# Nanobody mutations against a DUF1801 domain-containing protein

Target, from the Bacteroidota/Chlorobiota group: MNYSKAVSDYINFAPSDQFEILETLRKLIHTNVKNVSEAIKWNMPVFSNPKNFCYLQSTKNHVTLGFYNPERINDSANLLEGTGKVMKHVKIKSKDEINTELFSKWLKIVSS

Starting nanobody (both chains are numbered sequentially): EVQLVESGGGLVQAGGSLRLSCVASGISIEDGVVAWYRQPPGNERDWVATIFGEIENYADSVKGRFTVSRDNAKNTLYLQMNSLEPEDTATYYCWDERYDIWGQGTLVTVSS

Here is the predicted structure of the unmutated complex.
Amino acid sequence: MNYSKAVSDYINFAPSDQFEILETLRKLIHTNVKNVSEAIKWNMPVFSNPKNFCYLQSTKNHVTLGFYNPERINDSANLLEGTGKVMKHVKIKSKDEINTELFSKWLKIVSS
Amino acid sequence: EVQLVESGGGLVQAGGSLRLSCVASGISIEDGVVAWYRQPPGNERDWVATIFGEIENYADSVKGRFTVSRDNAKNTLYLQMNSLEPEDTATYYCWDERYDIWGQGTLVTVSS
Repeated sequence: MNYSKAVSDYINFAPSDQFEILETLRKLIHTNVKNVSEAIKWNMPVFSNPKNFCYLQSTKNHVTLGFYNPERINDSANLLEGTGKVMKHVKIKSKDEINTELFSKWLKIVSS
Repeated sequence: EVQLVESGGGLVQAGGSLRLSCVASGISIEDGVVAWYRQPPGNERDWVATIFGEIENYADSVKGRFTVSRDNAKNTLYLQMNSLEPEDTATYYCWDERYDIWGQGTLVTVSS
């Protein structure tokens, strides 16, 4: 996996209750998308192949997993937040909220 | 014709305030990634602030002094700059990620 030191440092500096969430999501991204590049852009982890397709953000109360081009996603359960057409996201407050199967599917869709 | 046009630059004394505008034509900047960068004289272009989706992020050097905002009705990105310092002297550019376009820039000069 092509882990960058800058993203690792970001995750290590995040609140301790978010470390497991961020590392789990990072691994999920690299596992489901081929030739992923990661970098700190605009003070947060951004993932590309070769265009940006998702990002992570640590906030005080949650981790945000954001998606570019969410219109390609069939979100039947209405889990995606945001009113825009270009970007939508989910907010994750605990590791138990990580829907591995669903997020893997979404990641493959937005990165293709 | 997709175009970004910055305005609002000028000469201001240290401690002063300025508001920059970036008017977009031919595209909507409502929910995409739009950013302010600046190029100090004789230096490379540096990231200043970004709006993407519902998130605002700032470079450490401007955090607490600068505020980025977006007016959807006017299709305009703003940068409110308070407590200006001589090191804020630069040409300020707006950038749209989706189209990878830049404005022509607006010069801000902060005198001591």

All structures and binding effects are predictions from computer models, not measurements.

## 1. Val33Asp and Arg98Lys

Mutating the nanobody at Val33Asp and Arg98Lys makes predicted binding much weaker, and no reliable pose emerges. Val33 in CDR1 lies against target Trp42, Tyr68 and Met87, whereas Arg98 in CDR3 only grazes the target. Burying a charge among these hydrophobic groups is the likelier problem. The starting design remains the reference, which changes only when a variant improves on it.

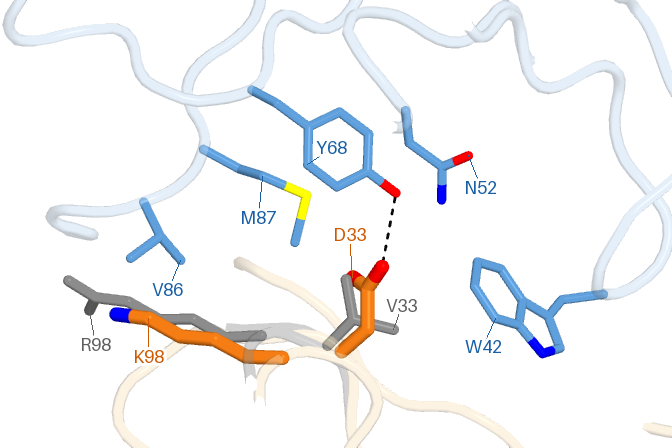
Val33Asp and Arg98Lys near target Trp42, Tyr68 and Met87, with old side chains gray, new ones orange and target residues blue. In every panel, a dashed line is a polar contact in that particular model; some don't hold up in repeat predictions, and the text doesn't count them.

## 2. Asp31Val, Gly32Val and Asn57Leu

Predicted binding is weaker with Asp31Val, Gly32Val and Asn57Leu. Asp31 hydrogen-bonds to the backbone of target Lys85 and Val86, and Asn57 in CDR2 to target Gln57 and the Trp42 backbone. Their nonpolar replacements offer only packing, which apparently does not compensate. Val32, like glycine, hardly reaches the target.

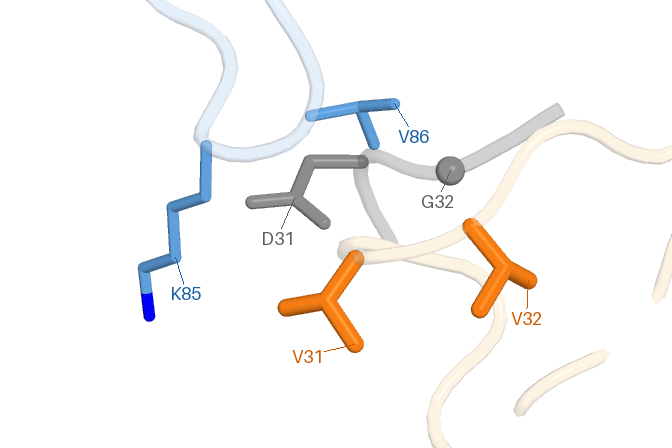
Asp31Val and Gly32Val beside target Lys85 and Val86, with the old binder superposed on the new pose.

## 3. Gly32Pro, Glu54His and Asn57Leu

Gly32Pro, Glu54His and Asn57Leu also weaken predicted binding. Pro32 gains packing against target Val86 and Met87, while His54 loses the glutamate's marginal contacts. Leu57 again trades hydrogen bonds for contact with target Trp42 and Met44, a possible shared cause with the previous variant.

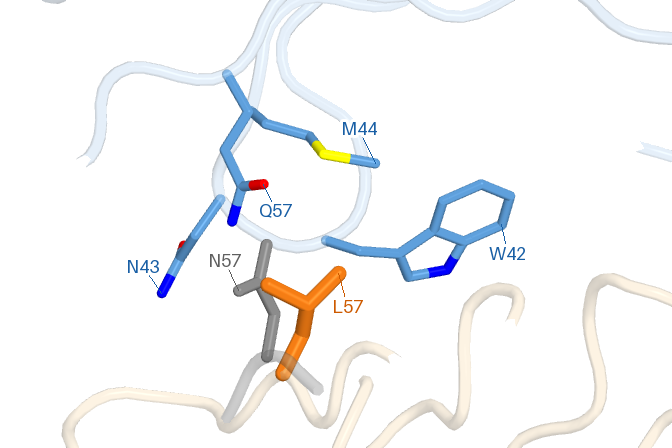
Asn57Leu among target Trp42, Asn43, Met44 and Gln57.

## 4. Thr50Tyr and Asn57Thr

With Thr50Tyr and Asn57Thr, predicted binding is far weaker and the pose is uncertain. Thr50 in CDR2 sits against target Trp42, where a tyrosine ring may not fit. Threonine at 57 may also be too short to reproduce the asparagine's hydrogen bonds.

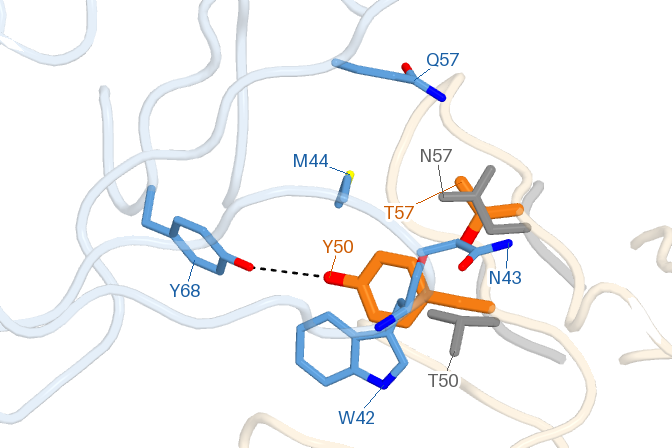
Asn57Thr and Thr50Tyr near target Trp42, Asn43 and Gln57.

## 5. Phe52Ile, Glu54Asp and Tyr58Trp

The CDR2 mutations Phe52Ile, Glu54Asp and Tyr58Trp give stronger predicted binding and form the new reference. Ile52 keeps the phenylalanine's contacts with target Met44, Tyr55 and Met87 and adds Trp42. The shorter Asp54 settles against target Gly82 and hydrogen-bonds to the side chain and backbone of Thr83. Trp58 retains a backbone bond to target Asn43. Better fit at 52 and 54 plausibly outweighs Asn57 losing its bond to target Gln57, although no mutation is isolated.

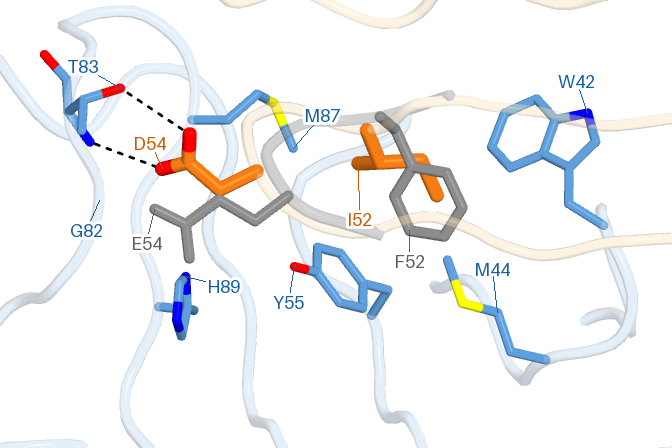
Phe52Ile and Glu54Asp with target Trp42, Met44, Tyr55, Thr83 and Met87.

## 6. Ile52Trp, Ile55Ala and Trp95Asp

Combining Ile52Trp, Ile55Ala and Trp95Asp makes predicted binding much weaker. Trp52 gains a hydrogen bond to target Tyr55, but both it and Asp95 in CDR3 lose contact with target Trp42. Ala55 gives up already faint contacts. Uncovering the target's indole ring probably costs more than the new bond returns.

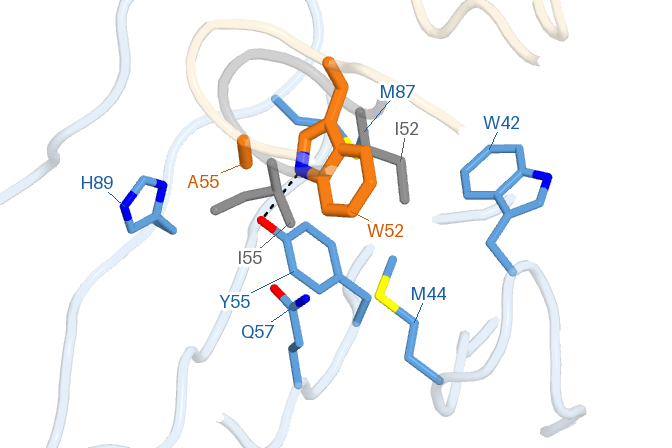
Ile52Trp and Ile55Ala near target Trp42, Met44, Tyr55 and Gln57.

## 7. Asp31Thr and Thr50Tyr

Asp31Thr with Thr50Tyr yields far weaker predicted binding and no dependable pose. Threonine lacks the carboxylate that suits the backbone of target Lys85 and Val86, and Tyr50 may again crowd target Trp42. Either could be responsible.

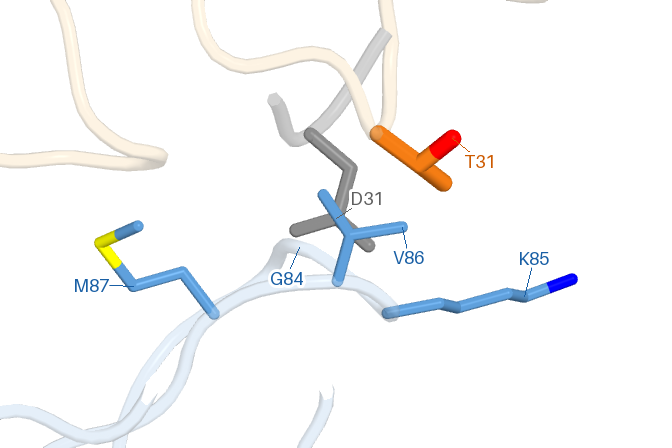
Asp31Thr beside the target loop from Gly84 to Met87.

## 8. Ile55Tyr and Asp100Glu

Predicted binding is stronger after Ile55Tyr and Asp100Glu, and both pass into the reference. Where isoleucine only brushed the surface, nanobody Tyr55 packs against target Gln57, Thr64 and His89 and hydrogen-bonds to His62 and Thr64. A long ring ending in a hydroxyl seems to suit this polar patch. Neither residue at 100 makes steady contact, so the tyrosine is the likelier contributor.

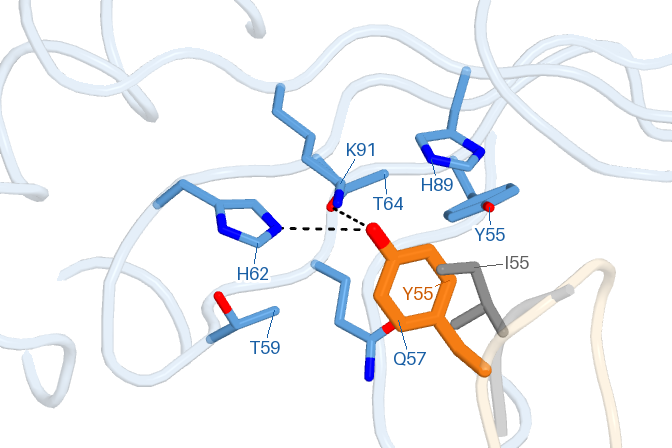
Ile55Tyr among target Gln57, His62, Thr64 and His89.

## 9. Asp31Gln and Thr50Asn

A large drop in predicted binding follows Asp31Gln and Thr50Asn. Gln31 still touches target Lys85 and Val86 but loses the backbone hydrogen bonds. Asn50 keeps contact with target Trp42, though an amide may suit that ring less well. Farther away, nanobody Tyr55 releases target Thr64 and His89, suggesting a shifted pose.

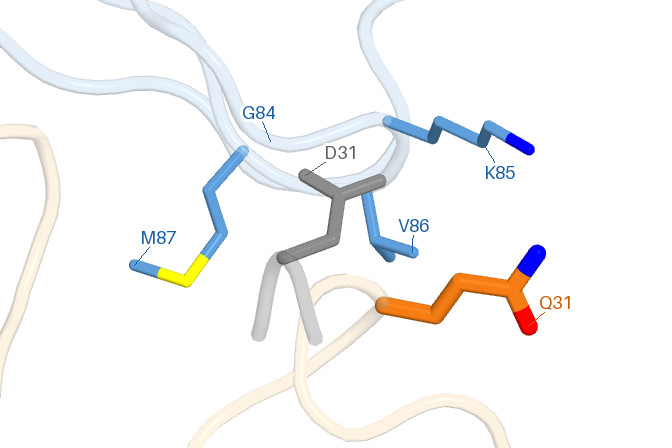
Asp31Gln next to target Gly84, Lys85 and Val86.

## 10. Gly32Arg and Ile52Val

The variant carrying Gly32Arg and Ile52Val is predicted to bind much more weakly. Arg32 makes no more contact than glycine, and the smaller Val52 no longer reaches target Trp42. These modest contact changes do not fully explain so large a loss.

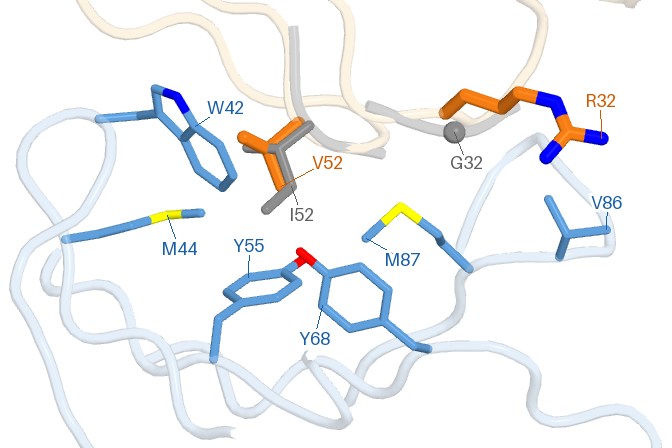
Ile52Val and Gly32Arg near target Trp42, Met44, Val86 and Met87.

## 11. Asp31Thr, Gly32Asp and Ile52Ser

Asp31Thr, Gly32Asp and Ile52Ser leave predicted binding far weaker, with no well-defined pose. The variant removes the carboxylate facing target Lys85 and Val86 and adds one at a barely contacting position. Serine is also probably too small and polar to replace Ile52 against target Trp42, Met44, Tyr55 and Met87.

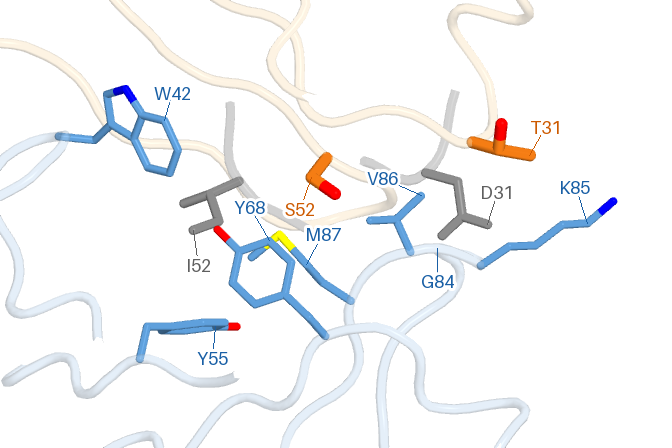
Asp31Thr and Ile52Ser with target Trp42, Tyr55, Lys85 and Val86.

## 12. Ile52Val and Tyr55Ile

Under Ile52Val and the reversion Tyr55Ile, predicted binding is weaker. Val52 again misses target Trp42. Ile55 packs against target Tyr55 and Gln57 but cannot hydrogen-bond to His62 or Thr64, consistent with a role for the tyrosine's hydroxyl.

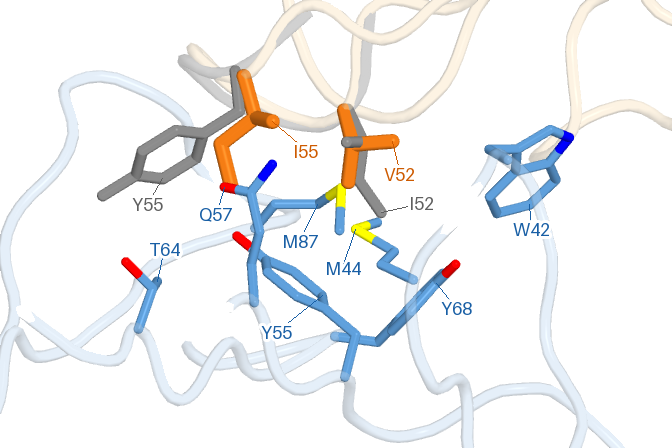
Tyr55Ile and Ile52Val near target Trp42, Tyr55, Gln57 and Thr64.

## 13. Asp31Tyr, Tyr55Glu and Glu97Tyr

Predicted binding falls sharply with Asp31Tyr, Tyr55Glu and Glu97Tyr, and the complex cannot be placed reliably. In the reference, Glu97 in CDR3 hydrogen-bonds to target Asn52 and Tyr68. Positions 31 and 55 make hydrogen bonds too, so the variant probably disturbs anchors in every CDR at once.

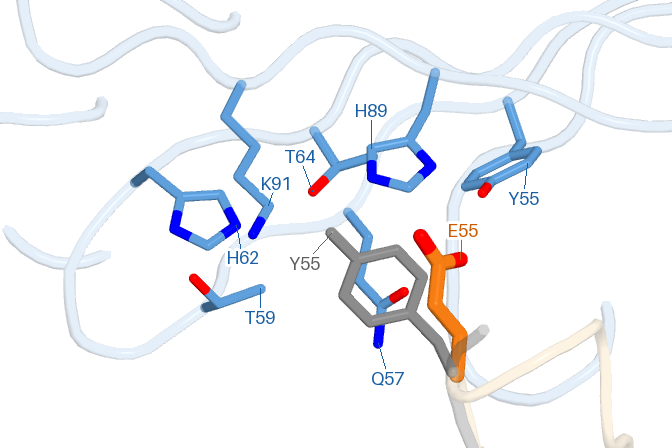
Tyr55Glu near target Gln57, His62 and Thr64, with the variant superposed on the earlier design's pose.

## 14. Thr50Val and Glu97Trp

Thr50Val and Glu97Trp make predicted binding much weaker. Val50 preserves the contact with target Trp42. Trp97 rests against target Asn52 and Tyr68 without the glutamate's hydrogen bonds, and Asp31 and Asp54 also lose bonds to the target backbone. Aromatic bulk appears a poor substitute for the carboxylate, though Val50 may contribute.

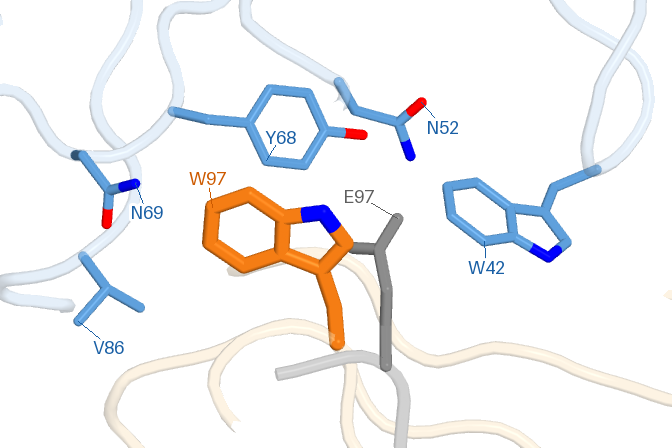
Glu97Trp beside target Trp42, Asn52 and Tyr68.

## 15. Gly53Asp and Trp58Tyr

Gly53Asp with the reversion Trp58Tyr gives stronger predicted binding, and this variant becomes the reference. Gly53 scarcely touched the target, whereas Asp53 hydrogen-bonds to target Tyr55 and His89 and packs against them and Met87. Position 58 keeps its backbone bond to target Asn43 with either ring. The new carboxylate therefore probably drives the gain, despite Asp31 losing its bond to target Val86 and nanobody Tyr55 its bond to target His62.

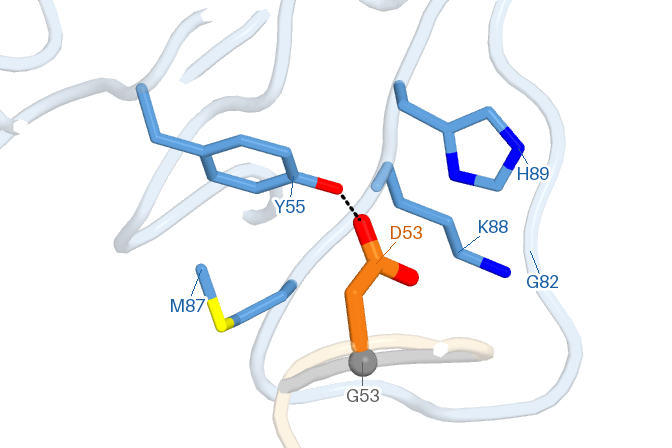
Gly53Asp among target Tyr55, Met87 and His89.

## 16. Asp31Ser and Asp54Thr

Predicted binding weakens with Asp31Ser and Asp54Thr. Ser31 bonds to the backbone of target Val86 instead of Lys85, while Thr54 loses the hydrogen bonds to target Thr83 and only skims the surface. Short hydroxyl side chains seem to hold this loop less well than carboxylates.

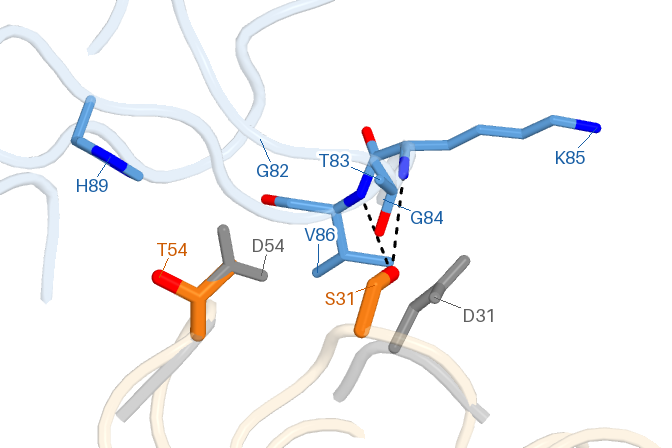
Asp31Ser and Asp54Thr along the target loop from Gly82 to Val86.

## 17. Asp31Tyr, Trp95Met and Glu97Trp

For Asp31Tyr, Trp95Met and Glu97Trp, predicted binding is far weaker and the pose unresolved. The variant removes the carboxylates bonded to target Lys85, Asn52 and Tyr68, along with a ring packed against target Trp42. Their separate effects cannot be distinguished.

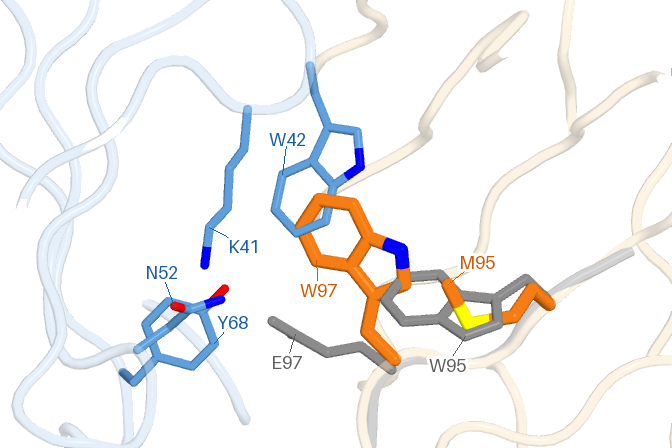
Glu97Trp and Trp95Met near target Trp42, Asn52 and Tyr68, with the variant superposed on the earlier design's pose.

## 18. Asp31Thr and Asp54Gly

Asp31Thr and Asp54Gly greatly weaken predicted binding. Thr31 only grazes target Lys85 and Val86, and Gly54 has no steady contact. Both positions lose their hydrogen bonds to the target's Gly82–Val86 loop, which likely explains the decline.

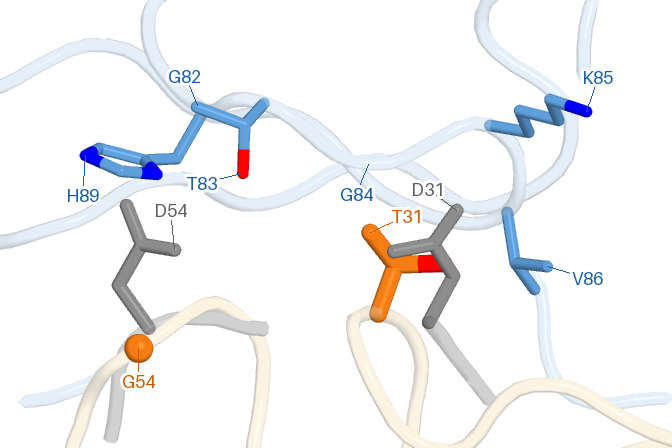
Asp31Thr and Asp54Gly beside target Thr83, Lys85 and Val86.

## 19. Asp53Ala, Tyr55Ile and Arg98Gln

With Asp53Ala, Tyr55Ile and Arg98Gln, predicted binding is much weaker. Ala53 cannot hydrogen-bond to target Tyr55 or His89, and Ile55 loses target Thr64. Neighboring Ile52 and Asp54 also shed contacts, while position 98 remains peripheral, so the loss probably centers on CDR2.

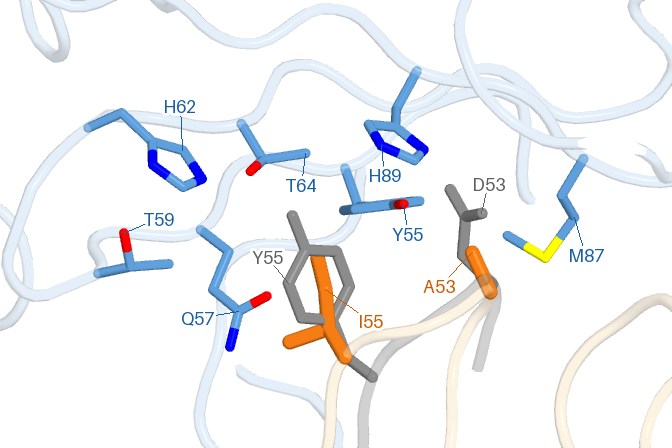
Tyr55Ile and Asp53Ala near target Tyr55, Thr64 and His89.

## The final design and what the target favors

Variant 15 is the best overall, with a confidently modelled interface and far stronger predicted binding than the starting nanobody. It carries Phe52Ile, Gly53Asp, Glu54Asp, Ile55Tyr and Asp100Glu.

Final sequence: EVQLVESGGGLVQAGGSLRLSCVASGISIEDGVVAWYRQPPGNERDWVATIIDDYENYADSVKGRFTVSRDNAKNTLYLQMNSLEPEDTATYYCWDERYEIWGQGTLVTVSS

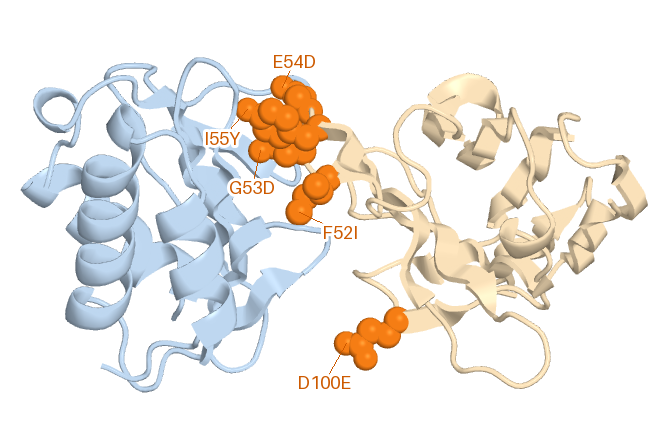
The final complex, with the target pale blue, the nanobody pale orange and side chains that differ from the start as orange spheres.

The predictions favor a snug, largely hydrophobic enclosure for target Trp42, built from nanobody Val33, Trp47, Thr50, Ile52 and Trp95, with Tyr37 supplying a hydrogen bond. Isoleucine at 52, which also reaches target Met44 and Met87, appears better suited than smaller or larger residues.

Around this core, they favor well-placed hydrogen-bonding side chains. Asp31 and Asp54 hold the target loop at Lys85 and Thr83, Asp53 engages target Tyr55 and His89, and Glu97 meets target Asn52 and Tyr68. Nanobody Tyr55 reaches target Thr64, while Asn57 bonds to target Gln57 and the Trp42 backbone.

The models argue against placing charge beside target Trp42 at 33 or 95, replacing Thr50 or Gly32, and exchanging the polar anchors for nonpolar bulk or smaller residues. Because every variant combines mutations, these preferences for individual positions remain inferences.